User: A lysine sits right after a cysteine in a loop of my target, a bacterial HIT domain-containing protein. How does this antibody Fv meet it?

Target: MADTTSQKPHCIVCKQDNATVPLLTLTFQDNQFAICPQHLPILIHNPQMLVGILPGAENLKEADHGDQ

Starting Fv: VH: EVQLVESGGGLVQPGGSLRLSCAASGFTINPGYMNWVRQAPGKGLEWVGEIFIYKDTSTTHYAESVKGRFTISRDDSKNSLYLQMNSLKTEDTAVYYCARLRRFKPPGESPYYKMDPWGQGTTVTVSS VL: DIVMTQTPLSLSVTPGQPASISCKSSYSLRYFNVDRGVNWVLQKPGQSPQRLIYENEPRKSGVPDRFSGSGSGTDFTLKISRVEAEDVGVYYCMQTLYLTTFGQGTKLEIK

A model of the two together, with the target as the first chain:
Amino acid sequence: MADTTSQKPHCIVCKQDNATVPLLTLTFQDNQFAICPQHLPILIHNPQMLVGILPGAENLKEADHGDQ
Amino acid sequence: EVQLVESGGGLVQPGGSLRLSCAASGFTINPGYMNWVRQAPGKGLEWVGEIFIYKDTSTTHYAESVKGRFTISRDDSKNSLYLQMNSLKTEDTAVYYCARLRRFKPPGESPYYKMDPWGQGTTVTVSS
Amino acid sequence: DIVMTQTPLSLSVTPGQPASISCKSSYSLRYFNVDRGVNWVLQKPGQSPQRLIYENEPRKSGVPDRFSGSGSGTDFTLKISRVEAEDVGVYYCMQTLYLTTFGQGTKLEIK
Repeated sequence: MADTTSQKPHCIVCKQDNATVPLLTLTFQDNQFAICPQHLPILIHNPQMLVGILPGAENLKEADHGDQ
Repeated sequence: EVQLVESGGGLVQPGGSLRLSCAASGFTINPGYMNWVRQAPGKGLEWVGEIFIYKDTSTTHYAESVKGRFTISRDDSKNSLYLQMNSLKTEDTAVYYCARLRRFKPPGESPYYKMDPWGQGTTVTVSS
Repeated sequence: DIVMTQTPLSLSVTPGQPASISCKSSYSLRYFNVDRGVNWVLQKPGQSPQRLIYENEPRKSGVPDRFSGSGSGTDFTLKISRVEAEDVGVYYCMQTLYLTTFGQGTKLEIK
């Protein structure tokens, strides 16, 4: 059967797909995206790098603190 | 002010090796996306590979035509990108460009990428 | 890999006349529920490639107003409303939603 209806998920940062890396599929502001475990820390700690990739990323706050 | 300058091209025999350099100025390559793109004589643009640089890590991707033979690396202290080319074939003959991939999000619009700047290129000739 | 197919592969246009270049992707450039566009790259004779326009890019991008891009899904178009002598060169569409690929290029010449 031809694959005519789905888009290939891949890490929004590094573009690796689920044949190569596990993917977390997330939703934000009615959009979906995928991110791999290697780059999930960018979403957590430096979401400004996702500005221009993930709609609404400019409003995300980094996880912080208690860092020694 | 933002520039990329490639170097290291030359004439090499099939089966040989060559290392290209791409020196960046006016911006830092870490963090960011850097690309190698080539153009064979009289032909169109062909993507060669990409490196995503973030702190002490990097992720690379290669076109199928060069996978296993070419390796992209970086040297943060020199703000430079490298392309190590091994087991060269005549079909690798091309001008090699490095280029930066940037991300933009216009207000109220979908985000997009742009590939800018491009270097002036360095020529690799693979022939007997 | 995503194949980008451009038509036509060459154009010869009288100055002042419009031009249109089509770019079709082998797979939808819609990522989940968000449409993504293509980038257009221009290589003028004897020069390195340079960025031209992204689909629906705001007018204040430093690109002349006569250039416009449109499209979604698999079908994308670059239009030049009035071709000028400085517009000669090879136009490539490019996608980077997946691993980057370029169209074959469309050579624009002046009649």

Advisor: That lysine, target K15, forms a salt bridge with heavy-chain E50. Nearby, heavy-chain F52 lies against target V13, H39, I42 and M49. Every structure and outcome here is a prediction, with no binding measurements behind it. Numbering runs sequentially along each chain.

User: What do light-chain Y to N at position 31 and N to P at position 33 do?

Advisor: Predicted affinity falls. In CDR-L1, Y31 hydrogen-bonds to target Q7, H10 and A34 and rests against I12 and F33, while N33 only grazes target D30. The mutant cannot be placed reliably, so the cause is unclear.

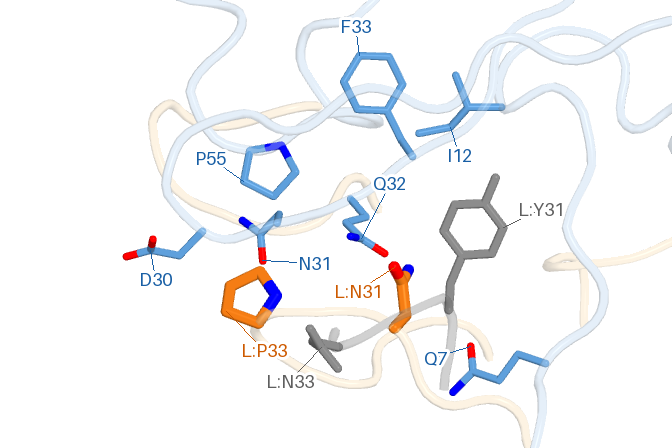
Light-chain Y31N and N33P on the earlier pose near target Q7, I12 and F33, with old side chains gray, new ones orange and the target blue. Dashes in these pictures mark polar contacts in a single prediction; the text counts only contacts that most of the models share.

User: And heavy-chain P to L at position 111, with light-chain R to Y at position 30 and Y to N at position 31?

Advisor: This is expected to be a weaker binder than the start. Heavy-chain P111 touches target G52, and the light-chain R30 backbone bonds to target Q7. With no dependable mutant pose, the repeated asparagine is only one suspect.

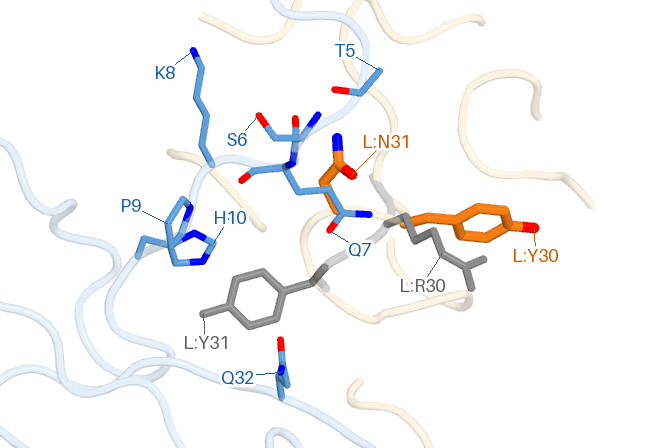
Light-chain Y31N and R30Y on the earlier pose, near target Q7 and H10.

User: What about light-chain Y to W at position 31 and T to Y at position 100?

Advisor: Predicted affinity decreases. Tryptophan stays aromatic but lacks tyrosine's hydroxyl, and light-chain T100, which brushes target K15, gives way to a large ring. Crowding is possible, though the pose is uncertain.

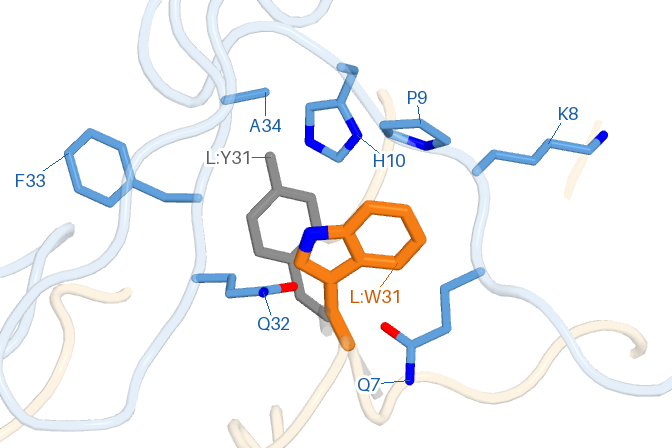
Light-chain Y31W on the earlier pose, beside target H10, F33 and A34.

User: How about heavy-chain Y to F at position 54, with light-chain P to K at position 58 and T to W at position 96?

Advisor: Predicted affinity rises, and this mutant becomes the working design. Heavy-chain F54 still covers target I42 and M49 but loses tyrosine's hydrogen bond to N46. Light-chain W96 gives up threonine's hydrogen bonds to target K15, and light-chain position 58 has no lasting contact either way. These contacts do not explain the gain.

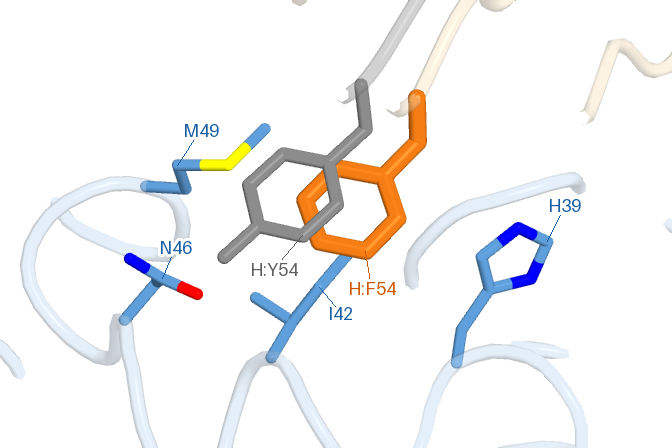
Heavy-chain Y54F among target H39, I42, N46 and M49.

User: From there, what of heavy-chain F to Y at position 54 and T to V at position 57, plus light-chain Y to L at position 98?

Advisor: They are expected to reduce affinity. Valine lacks a hydroxyl, and heavy-chain position 57 loses its hydrogen bond to target Q38. The Fv shifts: heavy-chain position 54 moves from target I42 and M49 to Q7, and light-chain position 98 from target Q7 and H10 to V13 and I53. The salt bridge to target K15 breaks, which probably contributes.

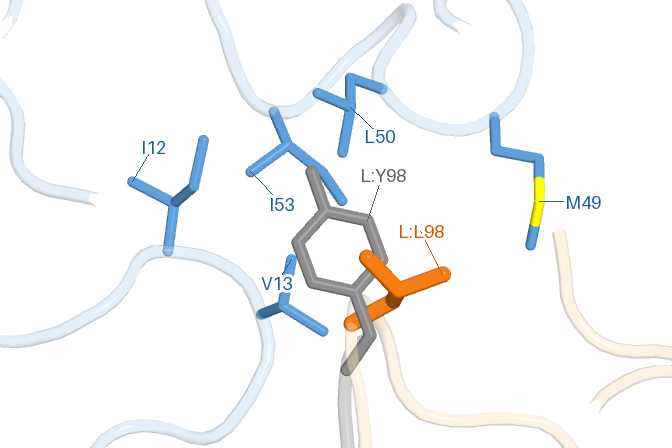
Light-chain Y98L near target V13 and I53, with the old binder laid onto the new pose.

User: And light-chain Y to F at position 31 with R to Y at position 36?

Advisor: Predicted affinity falls sharply. In the working design, light-chain Y31 leans on target I12, and light-chain R36 hydrogen-bonds to the target G52 backbone. Tyrosine may not reproduce that bond, but there is no reliable pose to check.

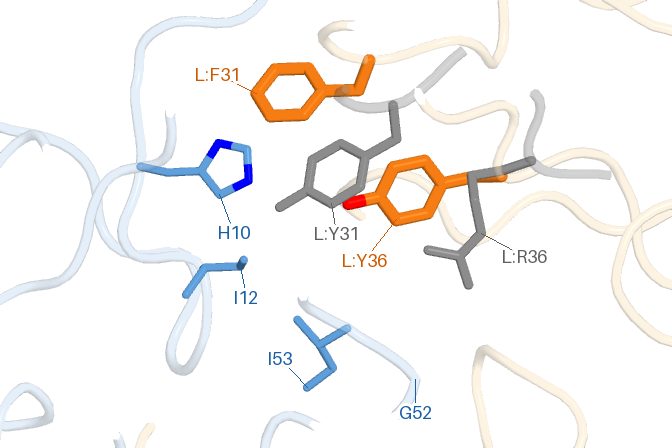
Light-chain Y31F and R36Y on the earlier pose, near target I12 and G52.

User: What about heavy-chain P to Y at position 31 and F to V at position 52, with light-chain Y to L at position 31?

Advisor: A much weaker binder is expected, with no convincing placement. Heavy-chain P31 meets target M49, and light-chain Y31 meets target I12. Valine probably cannot cover the largely hydrophobic patch under heavy-chain F52, though that substitution is not isolated.

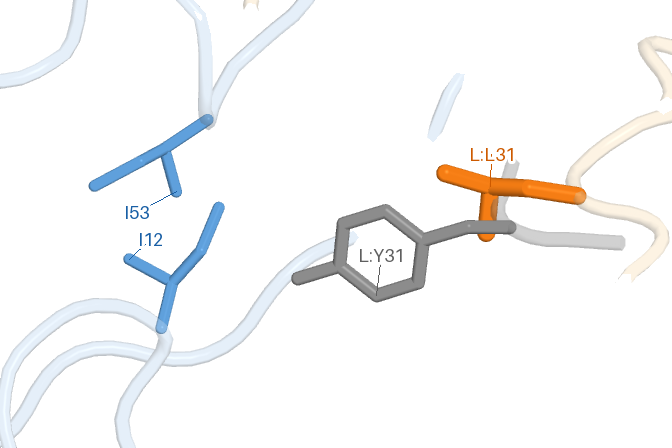
Light-chain Y31L on the earlier pose, beside target I12 and I53.

User: Suppose the light chain takes Y to T at position 31, F to V at position 32 and V to S at position 34?

Advisor: Predicted affinity decreases greatly. Light-chain F32 spans target N31, Q32 and F33, while light-chain Y31 touches target I12 and light-chain V34 skims target P55. Shrinking all three may remove too much packing surface, although the mutant's pose is unresolved.

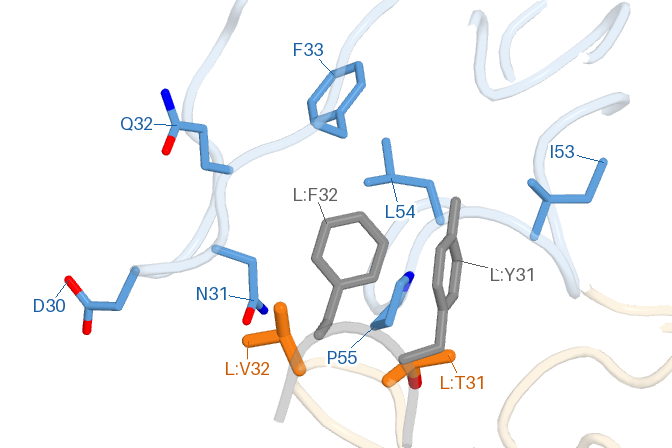
Light-chain F32V and Y31T on the earlier pose, near target N31, Q32 and F33.

User: And heavy-chain Y to R at position 33 and E to S at position 50, with light-chain Y to I at position 31?

Advisor: These are expected to reduce affinity substantially. They replace the residues that hydrogen-bond to the target V13 backbone, pair with K15 and touch I12. No trustworthy pose emerges, but removing a negative charge and adding a positive one near a lysine is plausibly costly.

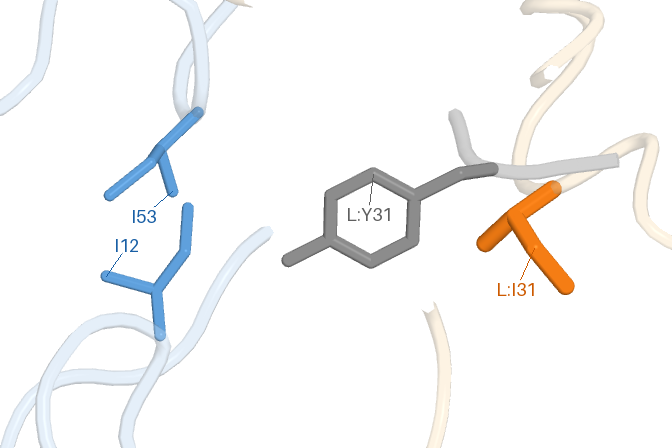
Light-chain Y31I on the earlier pose, with target I12 and I53.

User: What do light-chain F to Y at position 32 and L to P at position 99 give?

Advisor: Predicted affinity drops. The ring against target N31, Q32 and F33 gains a hydroxyl, and proline replaces a leucine that just reaches target K15. Burying a polar group or constraining CDR-L3 could be responsible, but the placement is too doubtful to say.

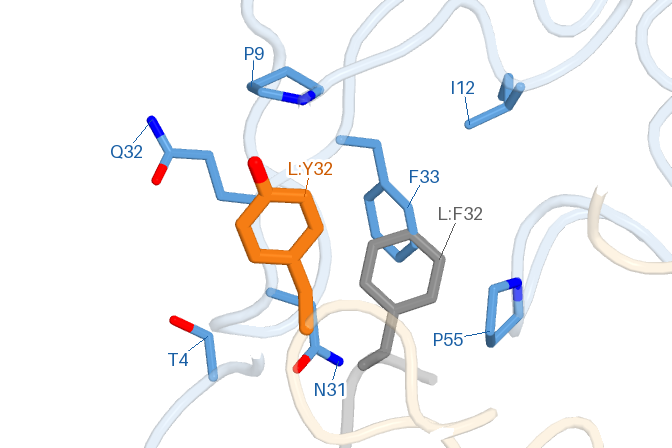
Light-chain F32Y beside target N31, Q32, F33 and P55.

User: How about heavy-chain Y to L at position 33, with light-chain Y to F at position 27 and Y to V at position 98?

Advisor: This mutant is expected to bind far more weakly and has no settled pose. Leucine's side chain cannot supply the hydrogen bond to target V13. Light-chain Y27 lies against target S6 and Q7, and light-chain Y98 against target Q7 and H10, so packing there may suffer too.

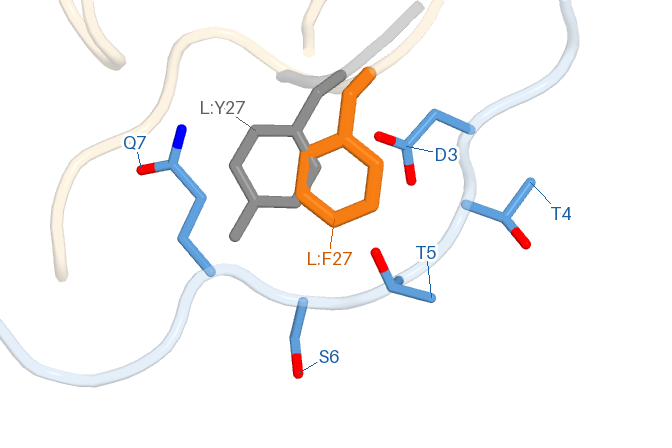
Light-chain Y27F on the earlier pose, near target S6 and Q7.

User: And heavy-chain Y to G at position 33, F to H at position 52 and F to Y at position 54?

Advisor: Predicted affinity falls steeply. Glycine removes the side chain bonding to target V13, while the other substitutions make the rings over target I42 and M49 more polar. Without a credible pose, these remain possible causes only.

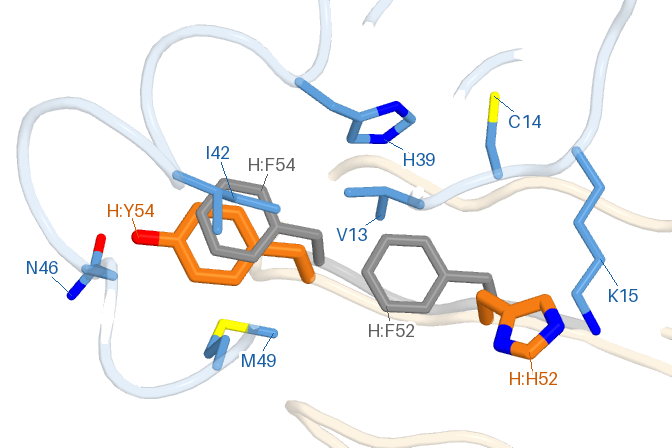
Heavy-chain F52H and F54Y on the earlier pose, near target V13, H39, I42 and M49.

User: What about heavy-chain Y to V at position 113 and light-chain Y to T at position 31?

Advisor: Predicted affinity increases, and both join the working design. Neither new residue keeps a steady contact, whereas heavy-chain Y113 engages target M49, G52 and I53, and light-chain Y31 touches target I12. The Fv repositions, bringing heavy-chain F104 onto target I42 and M49 and heavy-chain R102 onto target I53. That CDR-H3 packing may outweigh the losses, which include heavy-chain P31 and F52 leaving target M49.

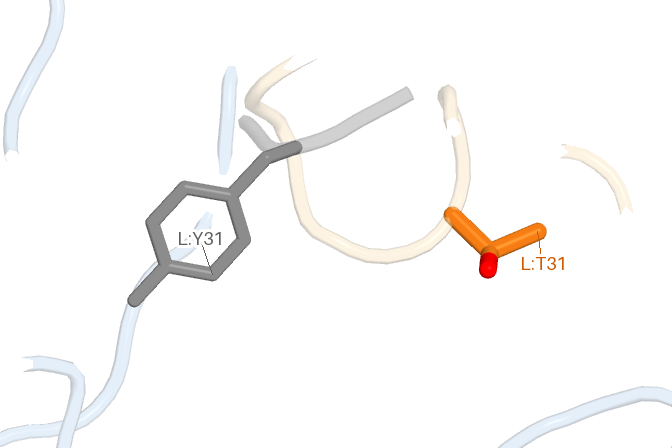
Light-chain Y31T with the old binder laid onto the new pose and no target residue close enough to draw.

User: And light-chain N to T at position 33 with Y to E at position 98?

Advisor: A large decrease in affinity is predicted. Light-chain Y98 rests on target H10 and bonds through its backbone to K15, whereas glutamate touches only target Q7. Light-chain position 33 loosens from target N31, and heavy-chain H61 leaves target Q16. A charged carboxylate probably replaces the ring poorly.

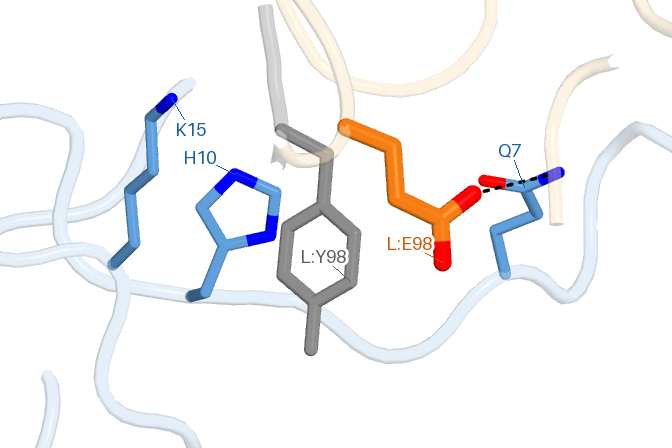
Light-chain Y98E with target Q7, H10 and K15.

User: What of heavy-chain F to Y at position 54 and R to N at position 102, with light-chain T to Y at position 31?

Advisor: Together they are expected to enhance affinity, and all are kept. Heavy-chain Y54 reaches target H39 as well as I42, while heavy-chain N102 gives up arginine's contacts with target G52 and I53. In a shifted pose, light-chain Y31 meets target P55 and light-chain F32 gains target N31, F33 and L54. This aromatic packing may offset lost contacts with target C14, K15 and Q16.

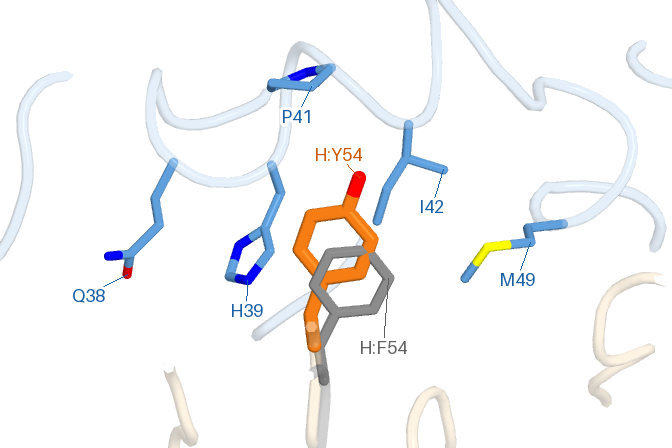
Heavy-chain F54Y near target H39, P41 and I42.

User: Which design comes out best overall?

Advisor: That mutant, which is expected to be a much stronger binder than the start, with moderate confidence in its modelled interface. It carries heavy-chain R102N and Y113V and light-chain P58K and T96W. Both restored tyrosines match the start.

Its sequence: VH: EVQLVESGGGLVQPGGSLRLSCAASGFTINPGYMNWVRQAPGKGLEWVGEIFIYKDTSTTHYAESVKGRFTISRDDSKNSLYLQMNSLKTEDTAVYYCARLNRFKPPGESPYVKMDPWGQGTTVTVSS VL: DIVMTQTPLSLSVTPGQPASISCKSSYSLRYFNVDRGVNWVLQKPGQSPQRLIYENEKRKSGVPDRFSGSGSGTDFTLKISRVEAEDVGVYYCMQWLYLTTFGQGTKLEIK

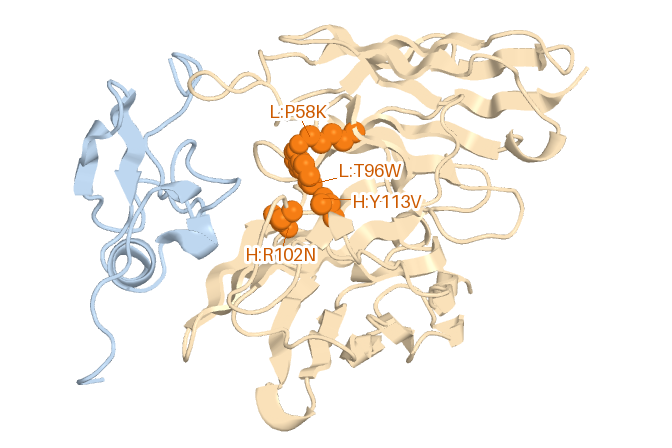
The final complex, with the target pale blue, the binder pale orange and side chains that differ from the start as orange spheres.

User: So what does this target want from a binder?

Advisor: The predictions favor a polar grip on the lysine's loop: acidic heavy-chain E50 facing target K15, with heavy-chain Y33 and H61 hydrogen-bonding to the backbone of target V13 and C14. Around it they favor aromatic rings. Heavy-chain F52 and Y54 cover target V13, H39 and I42, and heavy-chain F104 covers target M49 and I53. Light-chain F32 lies across target N31 to F33, L54 and P55, and light-chain Y98 against target Q7 and H10.

They disfavor mutants that remove the acid, shrink the rings at heavy-chain 33 and 52 or light-chain 32 and 98, or put a charge in place of a contacting ring. Heavy-chain 54 accepts F or Y, and light-chain 31 accepts T or Y, depending on the accompanying changes. Since every mutant combines substitutions, each position's preference remains an inference.